# Nanobody mutants against a Eubacteriales anti-sigma factor antagonist

The target is an anti-sigma factor antagonist from Eubacteriales.

Target sequence: MQITHESYEDRLVLHYCGELDHHAARQAMDYAENLAVLYPSVRFMLDLSGLTFMDSSGLAVVLNLYRILQRSGRTMAVYGCPKQPLRVFQAAGIPKIIPFEEEVTC

Starting nanobody sequence: DVQLVESGGGLVQPGGSLRLSCAASGFISSLSVMGWFRQAPGKEREFIGAIMLSDGNTFYAVSVKGRFTISRDNSKNTLYLQMNSLRPEDTAVYYCAAIPKTYTLNQRSSFYWGQGTLVTVSS

Computed backbone of the complex, before any changes:
Amino acid sequence: MQITHESYEDRLVLHYCGELDHHAARQAMDYAENLAVLYPSVRFMLDLSGLTFMDSSGLAVVLNLYRILQRSGRTMAVYGCPKQPLRVFQAAGIPKIIPFEEEVTC
Amino acid sequence: DVQLVESGGGLVQPGGSLRLSCAASGFISSLSVMGWFRQAPGKEREFIGAIMLSDGNTFYAVSVKGRFTISRDNSKNTLYLQMNSLRPEDTAVYYCAAIPKTYTLNQRSSFYWGQGTLVTVSS
């Protein structure tokens, strides 16, 4: 599991690569929360196109980040979600809450 | 890994100034953002400001508006916090922090903290 971020004037892009499961979830959550503290005025773009697998622990990572951003009036959208992770999100009704898009637009 | 060491704290009178330093060593080319936080006794850690290492843009908390300035000396890998017009409410342990561009699972640190330097503002 690897996470990379890129900052722009109005947004932060997070790239998740690998397996987002219960082994990775806490550390992935901690990294994203720290970014939210250091980038207080930008919207977040989650690029999930590099995910090879996700389970319910991955849902918690994405939902908790969305909640943190909402408390500060910031927005988040998910981009490029692969089929297997998308099924996990859809089963939990997440696309009704968080916008899902097909490609990251810079 | 990256190590951060703060210095420059001390006792100062209200209205005075101090400059804090944060020396960064190790794999510093991996960093994307550096910043300052403070923690007063019995309170939560407070964000002060940050600098984007790619372009030098800075951001500040409202609580320090116009009084604190973040700067960086790339030749010495040192982050500075210039604190002016200090108030008793600025009394805290000040921490330098940094975050890497990329985080890999089982890496020891996703966020680097210094040990802190105490600033006391009192008459």

Nothing here has been assayed: all structures and effects on binding are model predictions.

## CDR3 and the target helix

Phe111Ile alters a CDR3 residue of the binder that rests against the target's helical Asn34 and Leu38. Judged against the starting design, the mutant's predicted hold on the target is firmer, and it becomes the baseline. Ile111 touches only Asn34, while binder Lys101 and Thr102 lose hydrogen bonds to the target strand. A smaller side chain may fit more comfortably beside the helix.

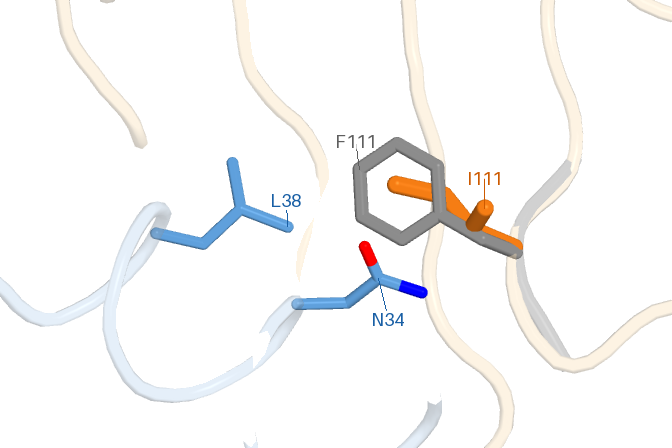
Phe111Ile near target Asn34 and Leu38, with the old side chain gray, the new one orange and target residues blue. Throughout, dashed lines are the polar contacts of just the one model drawn; the text goes by what most predictions agree on, which may be fewer bonds.

Tyr103Phe removes the hydroxyl from a CDR3 ring that lies against target Gln27 and Tyr31, its backbone paired with target Ile3. The mutation is predicted to yield a much tighter binder and is carried forward. Phe103 keeps these contacts and adds packing against Ile3, and the lost strand hydrogen bonds return. This partly nonpolar site probably suits a ring with no hydroxyl to desolvate.

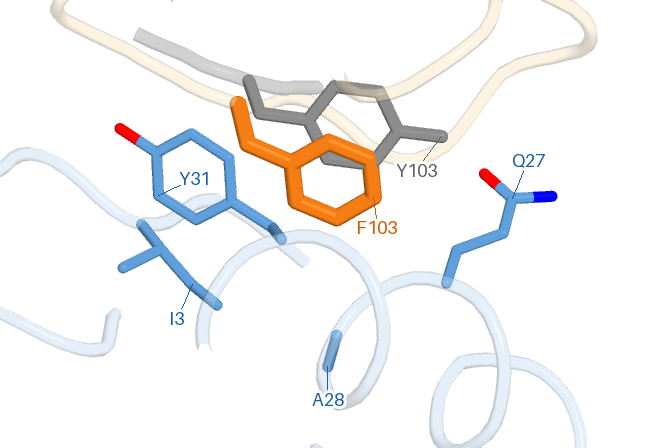
Tyr103Phe among target Ile3, Gln27, Ala28 and Tyr31.

Ser110Tyr enlarges a CDR3 serine that touches target Tyr31 and hydrogen-bonds to Asn34. The modelled complex is far looser than the baseline's. No reliable pose emerges, possibly because a ring cannot fit so close to the helix.

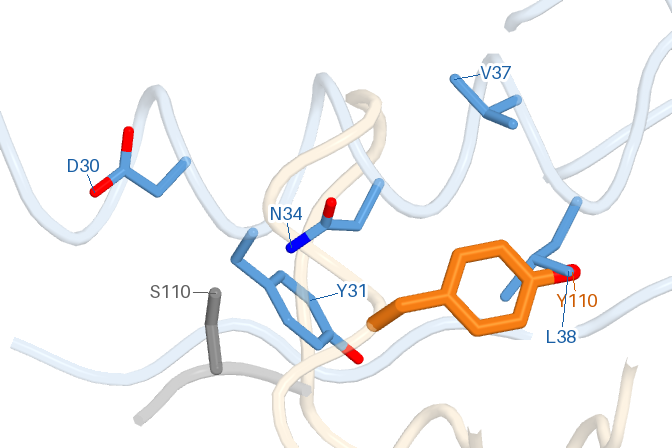
Ser110Tyr laid onto the baseline pose, near target Tyr31 and Asn34.

Pro100Leu+Arg108Lys changes two CDR3 residues: Pro100 hydrogen-bonds through its backbone to target Tyr31, whereas Arg108 has no persistent target contact. Per the model, the pair sharply lowers affinity. Leu100 retains the bond, but binder Ser32, Val33 and Phe47 lose packing against target His5, Leu38 and Val37, respectively. Proline may brace the loop, although neither mutation is tested alone.

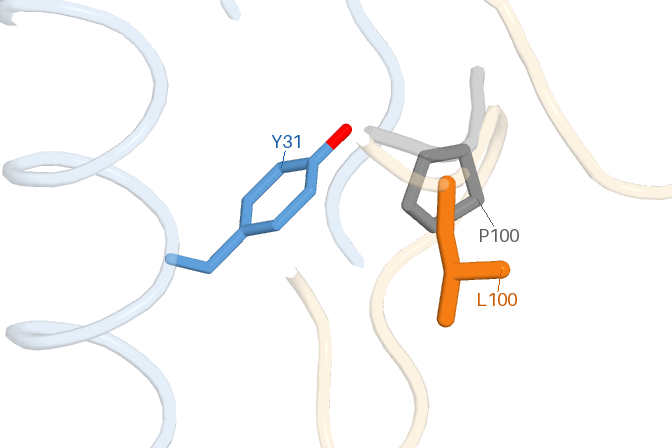
Pro100Leu beside target Tyr31.

## The target's N-terminal strand and neighboring helix

Ser54Ile replaces a CDR2 residue that only grazes target Ser7. With this mutation, binding is expected to stay about flat, and the baseline is unchanged. Ile54 remains just as peripheral, probably burying too little surface to matter.

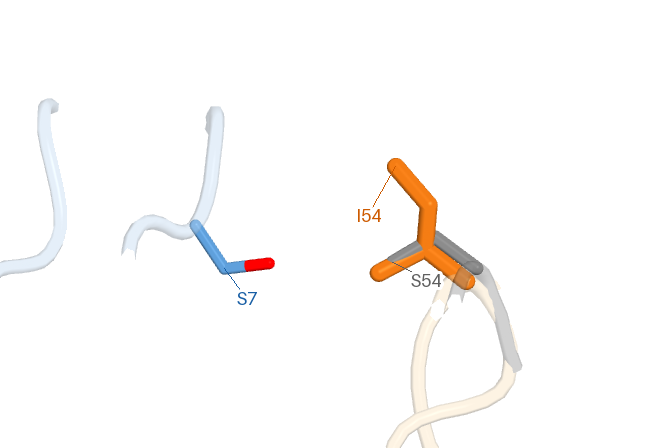
Ser54Ile beside target Ser7.

Lys101Met+Phe103Met+Asn106Tyr alters CDR3 residues whose backbones bond to the target: Lys101 to His5 and Tyr31, Phe103 to Ile3, and Asn106 to Gln27. Against the baseline, the mutant's predicted hold is far looser. Its placement is uncertain. Losing the ring that covers target Gln27 and Tyr31 may contribute, but the effects cannot be separated.

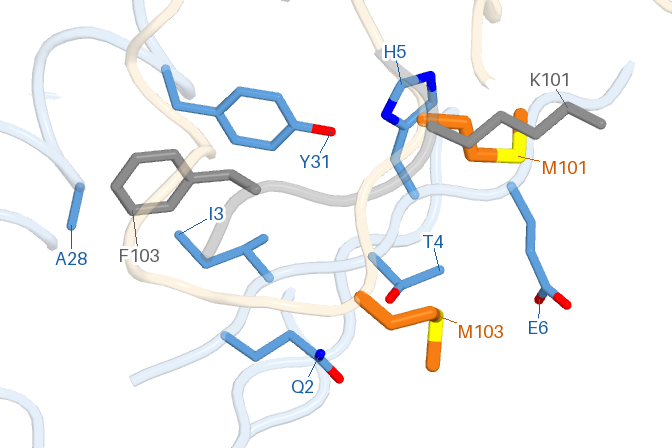
Lys101Met+Phe103Met laid onto the baseline pose, near target Ile3, His5 and Tyr31.

Ser32Ala+Gly35Arg+Ile99Leu spans CDR1 and CDR3. Ser32 hydrogen-bonds to target His5, Gly35 brushes target Leu38, and Ile99 nestles among target Tyr31, Asn34, Leu35 and Leu38. The combination yields a much looser binder in the model, with no dependable pose. A lost hydroxyl, a bulky charge near Leu38 or altered branching could each be responsible.

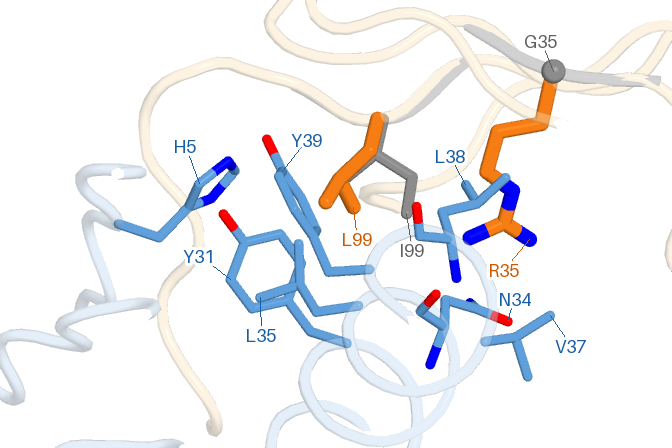
Gly35Arg+Ile99Leu laid onto the baseline pose, near target Tyr31, Leu35 and Leu38.

Ser32Met+Ser54Leu+Asn106Phe places a larger hydrophobic residue in each CDR, at positions that meet target His5, Ser7 and Gln27, respectively. The computed complex is far looser than the baseline's. Its geometry is unresolved, so crowding or a lost hydrogen bond at His5 is only a tentative explanation.

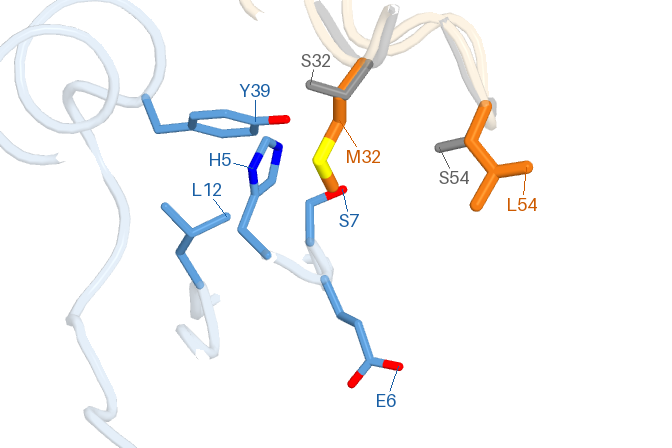
Ser32Met+Ser54Leu laid onto the baseline pose, near target His5, Ser7 and Tyr39.

Val33Leu lengthens a CDR1 side chain seated on target Leu38 and Tyr39, at the helix end. Per the model, it probably lowers affinity. Leu33 keeps both partners, but neighboring Ser32 loses its packing against target His5, suggesting that the extra length nudges the loop.

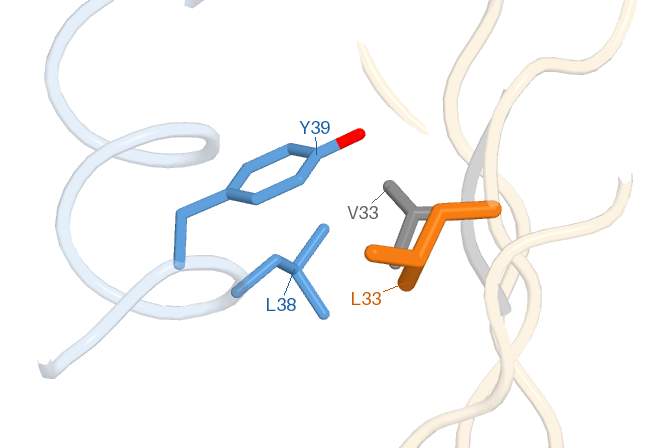
Val33Leu against target Leu38 and Tyr39.

Thr104Leu changes a CDR3 residue in glancing contact with target Met1 and Gln2. Binding is expected to fall steeply, and the model settles on no pose. Such light contacts do not explain the loss; β-branched threonine may favor the extended backbone that its neighbors use to pair with the target.

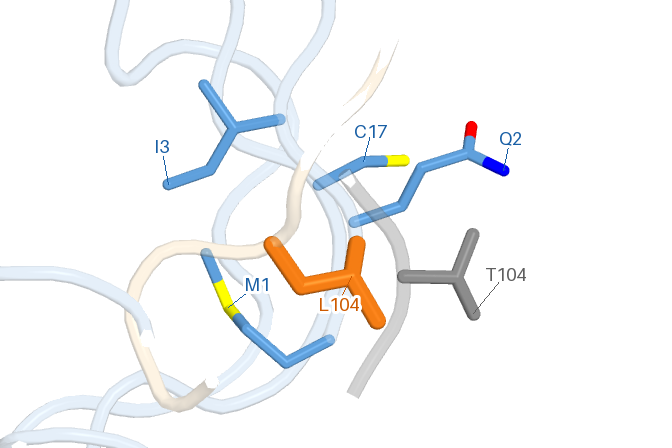
Thr104Leu laid onto the baseline pose, near target Met1, Gln2 and Ile3.

Gly35Thr+Lys101Ser adds a CDR1 side chain beside target Leu38 and shortens the CDR3 residue whose backbone bonds to target His5 and Tyr31. Relative to the baseline, the predicted grip is far weaker. With no trustworthy pose, crowding at position 35 cannot be distinguished from a disturbed CDR3 conformation.

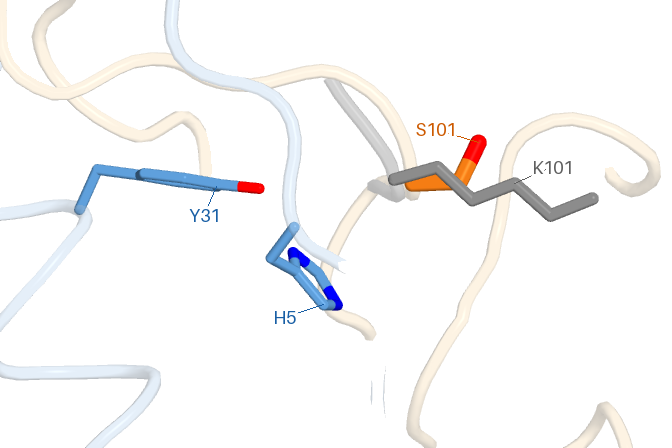
Lys101Ser laid onto the baseline pose, near target His5 and Tyr31.

## The helix end and adjoining loop

Met52Ile introduces branching at a CDR2 position that leans on target Tyr39. It yields a binder predicted to be about equivalent to the baseline, which stays unchanged. Ile52 also meets Tyr39, so either hydrophobic side chain appears adequate.

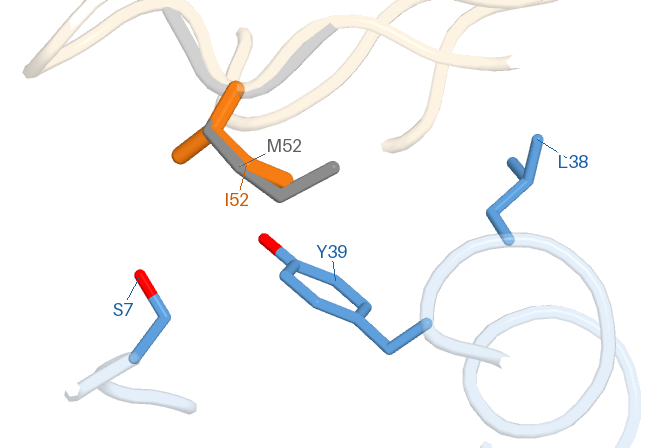
Met52Ile near target Ser7, Leu38 and Tyr39.

Val33Pro constrains the CDR1 backbone where valine contacts target Leu38 and Tyr39. The modelled complex is likely looser than the baseline's. Pro33 no longer reaches Tyr39, and binder Ser32 bonds to target His5 through its backbone instead of its side chain. As with leucine, the cost may partly reflect a displaced Ser32.

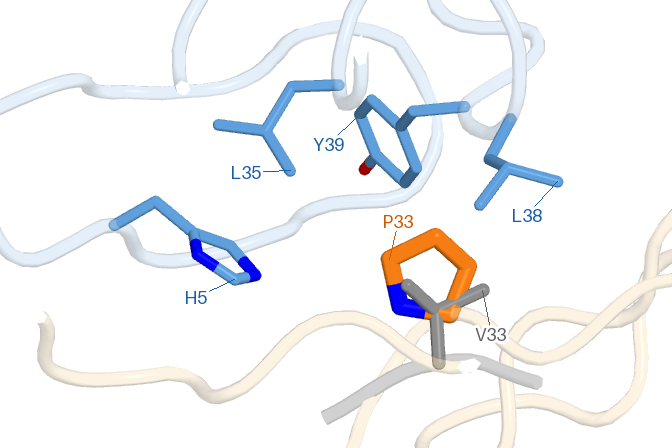
Val33Pro near target His5, Leu38 and Tyr39.

Val33Trp+Ile99Leu+Ile111Met alters binder residues along the target helix: Val33 at Leu38 and Tyr39, Ile99 between Tyr31 and Leu38, and Ile111 at Asn34. According to the model, affinity drops greatly. Trp33 adds a hydrogen bond to the Leu38 backbone, Leu99 trades target Asn34 and Leu35 for His5, and Met111 shifts to Leu38. Framework Phe37 also loses target Val37, so disrupted helix packing may outweigh the new bond.

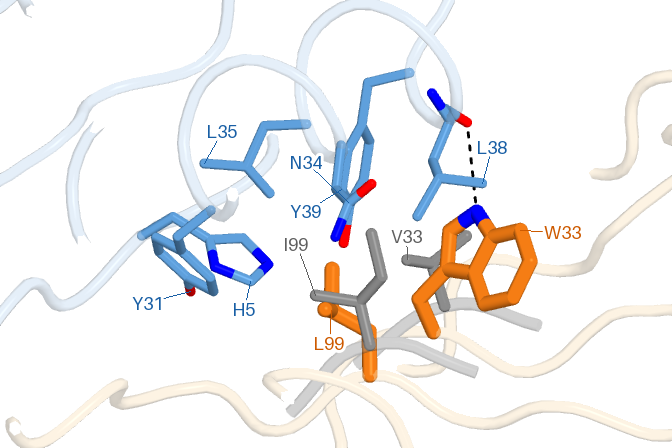
Val33Trp+Ile99Leu near target His5, Leu35, Leu38 and Tyr39.

Phe59Asn substitutes a small amide for a CDR2 ring resting on target Pro40. Predicted binding stays roughly level, and the mutation is not retained. Asn59 still meets Pro40, and binder Leu105 gains contact with target His23. This edge seems not to require an aromatic residue.

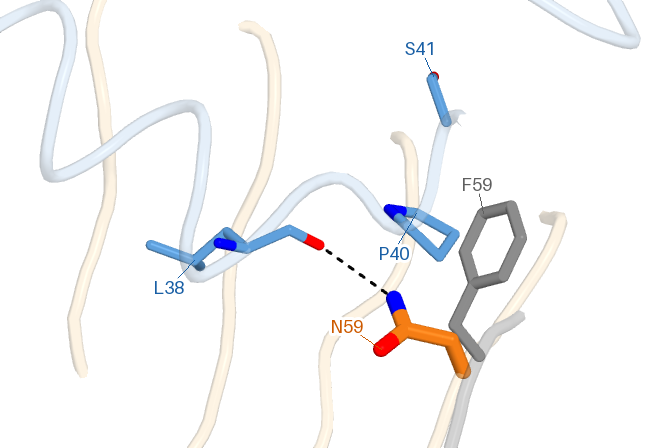
Phe59Asn near target Leu38, Pro40 and Ser41.

Ile99Tyr puts a ring at the CDR3 position surrounded by target Tyr31, Asn34, Leu35 and Leu38. Compared with the baseline, the mutant's computed hold is far looser. It cannot be placed reliably, and the likeliest inference is that tyrosine overfills this space.

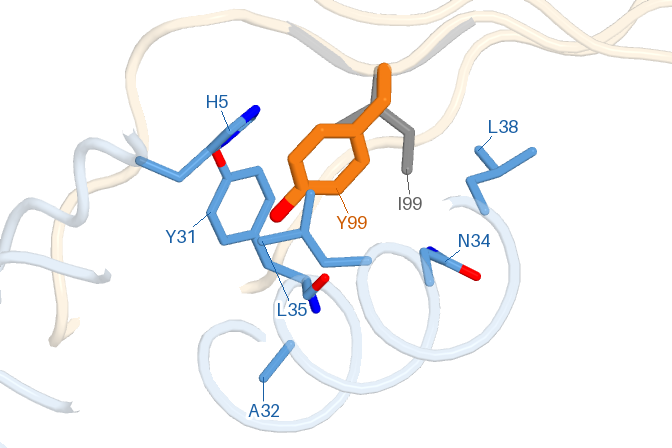
Ile99Tyr laid onto the baseline pose, among target Tyr31, Asn34, Leu35 and Leu38.

## The target's N-terminus and helix face

Met52Ile+Leu105Val combines the CDR2 mutation beside target Tyr39 with a shorter CDR3 side chain. Leu105 pairs its backbone with target Met1 and lies against Met1, Ala24 and Gln27. The pair yields a tighter predicted binder, which becomes the baseline. Ile52 keeps Tyr39, and Val105 gives up only Gln27, which gains a hydrogen bond from the binder's Asn106 side chain. Binder Ala50 now contacts target Leu38, while Phe103 loses its packing against target Ile3. Because Met52Ile alone is neutral, Leu105Val probably drives the gain, perhaps by making room around Gln27.

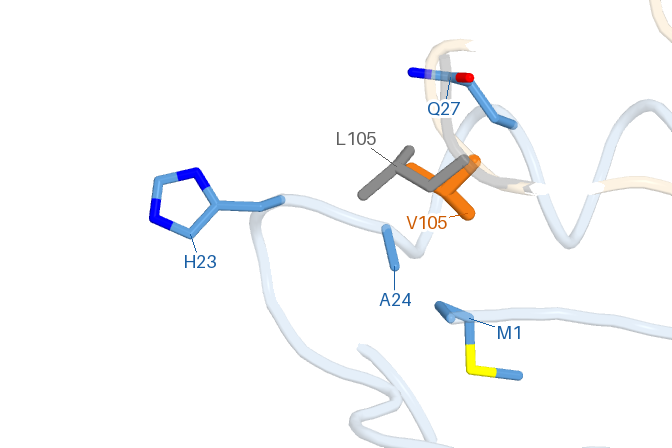
Leu105Val near target Met1, His23, Ala24 and Gln27.

Ser32Asp+Ala50Thr+Ile99Pro involves every CDR: Ser32 bonds to target His5, Ala50 touches target Leu38, and Ile99 spans the helix face. Per the model, the set probably boosts affinity, and it is carried forward. Asp32 preserves the His5 contacts, and Thr50 adds a hydrogen bond to the Leu38 backbone. Pro99 keeps only target Leu35 and Leu38, while adjacent Pro100 settles against target Tyr31. Added polar bonding and a stiffer loop may both help, but no mutation is isolated.

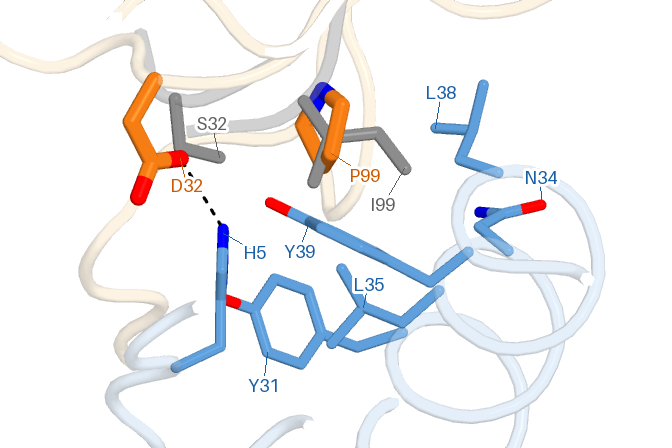
Ser32Asp+Ile99Pro near target His5, Tyr31, Leu35 and Leu38.

Gly35Val+Phe103Asn+Thr104Phe changes the CDR1 glycine near target Leu38, the CDR3 ring on target Gln27 and Tyr31, and a threonine now hydrogen-bonded to target Gln2. Binding is expected to go down, so the baseline stands. The nanobody adopts a different pose, with Val35 on target Ala92, Asn103 at target Phe53 and Met54, and Phe104 in a target patch including Met54, Leu59 and Val88. The mutations may together undermine the original strand pairing.

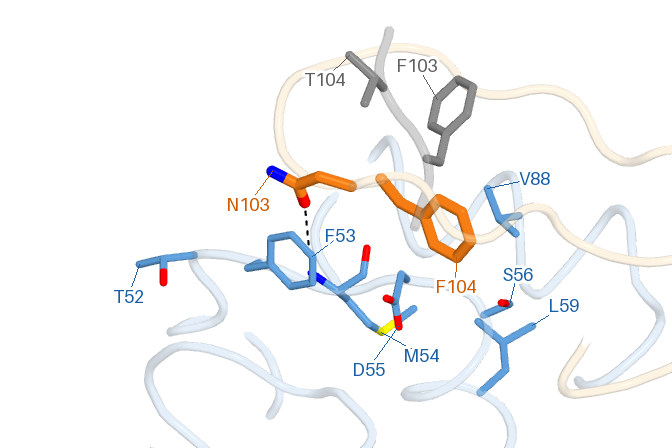
Phe103Asn+Thr104Phe near target Phe53, Met54 and Val88, with the baseline binder laid onto the new pose.

## The interface as a whole

The best design carries Ser32Asp+Ala50Thr+Met52Ile+Ile99Pro+Tyr103Phe+Leu105Val+Phe111Ile. It is predicted to bind far more tightly than the start, through a confidently modelled interface.

Final sequence: DVQLVESGGGLVQPGGSLRLSCAASGFISSLDVMGWFRQAPGKEREFIGTIILSDGNTFYAVSVKGRFTISRDNSKNTLYLQMNSLRPEDTAVYYCAAPPKTFTVNQRSSIYWGQGTLVTVSS

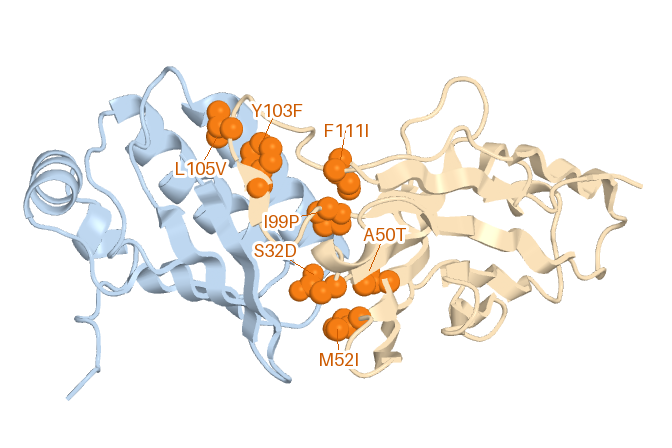
The final complex, with the target pale blue, the binder pale orange and side chains that differ from the start as orange spheres.

The predictions favor a CDR3 whose backbone at positions 101, 103 and 105 pairs with target His5, Ile3 and Met1. Along this stretch they prefer phenylalanine to tyrosine at 103, threonine to leucine at 104 and compact valine at 105, with Asn106 bonding to target Gln27.

Against the helix and following loop, they favor closely fitted nonpolar binder residues: Val33, Ile111, methionine or isoleucine at 52, and the framework rings Phe37 and Phe47. Asp32, Thr50 and Pro99 are supported as a set, offering hydrogen bonds to target His5 and Leu38 and compact helix packing. Binder positions 54 and 59 tolerate the single substitutions tried.

The predictions argue against tyrosine at binder positions 99 or 110 and leucine or proline at 33. Replacing Gly35, Pro100 or Lys101 also looks risky, although that evidence comes only from combined mutations.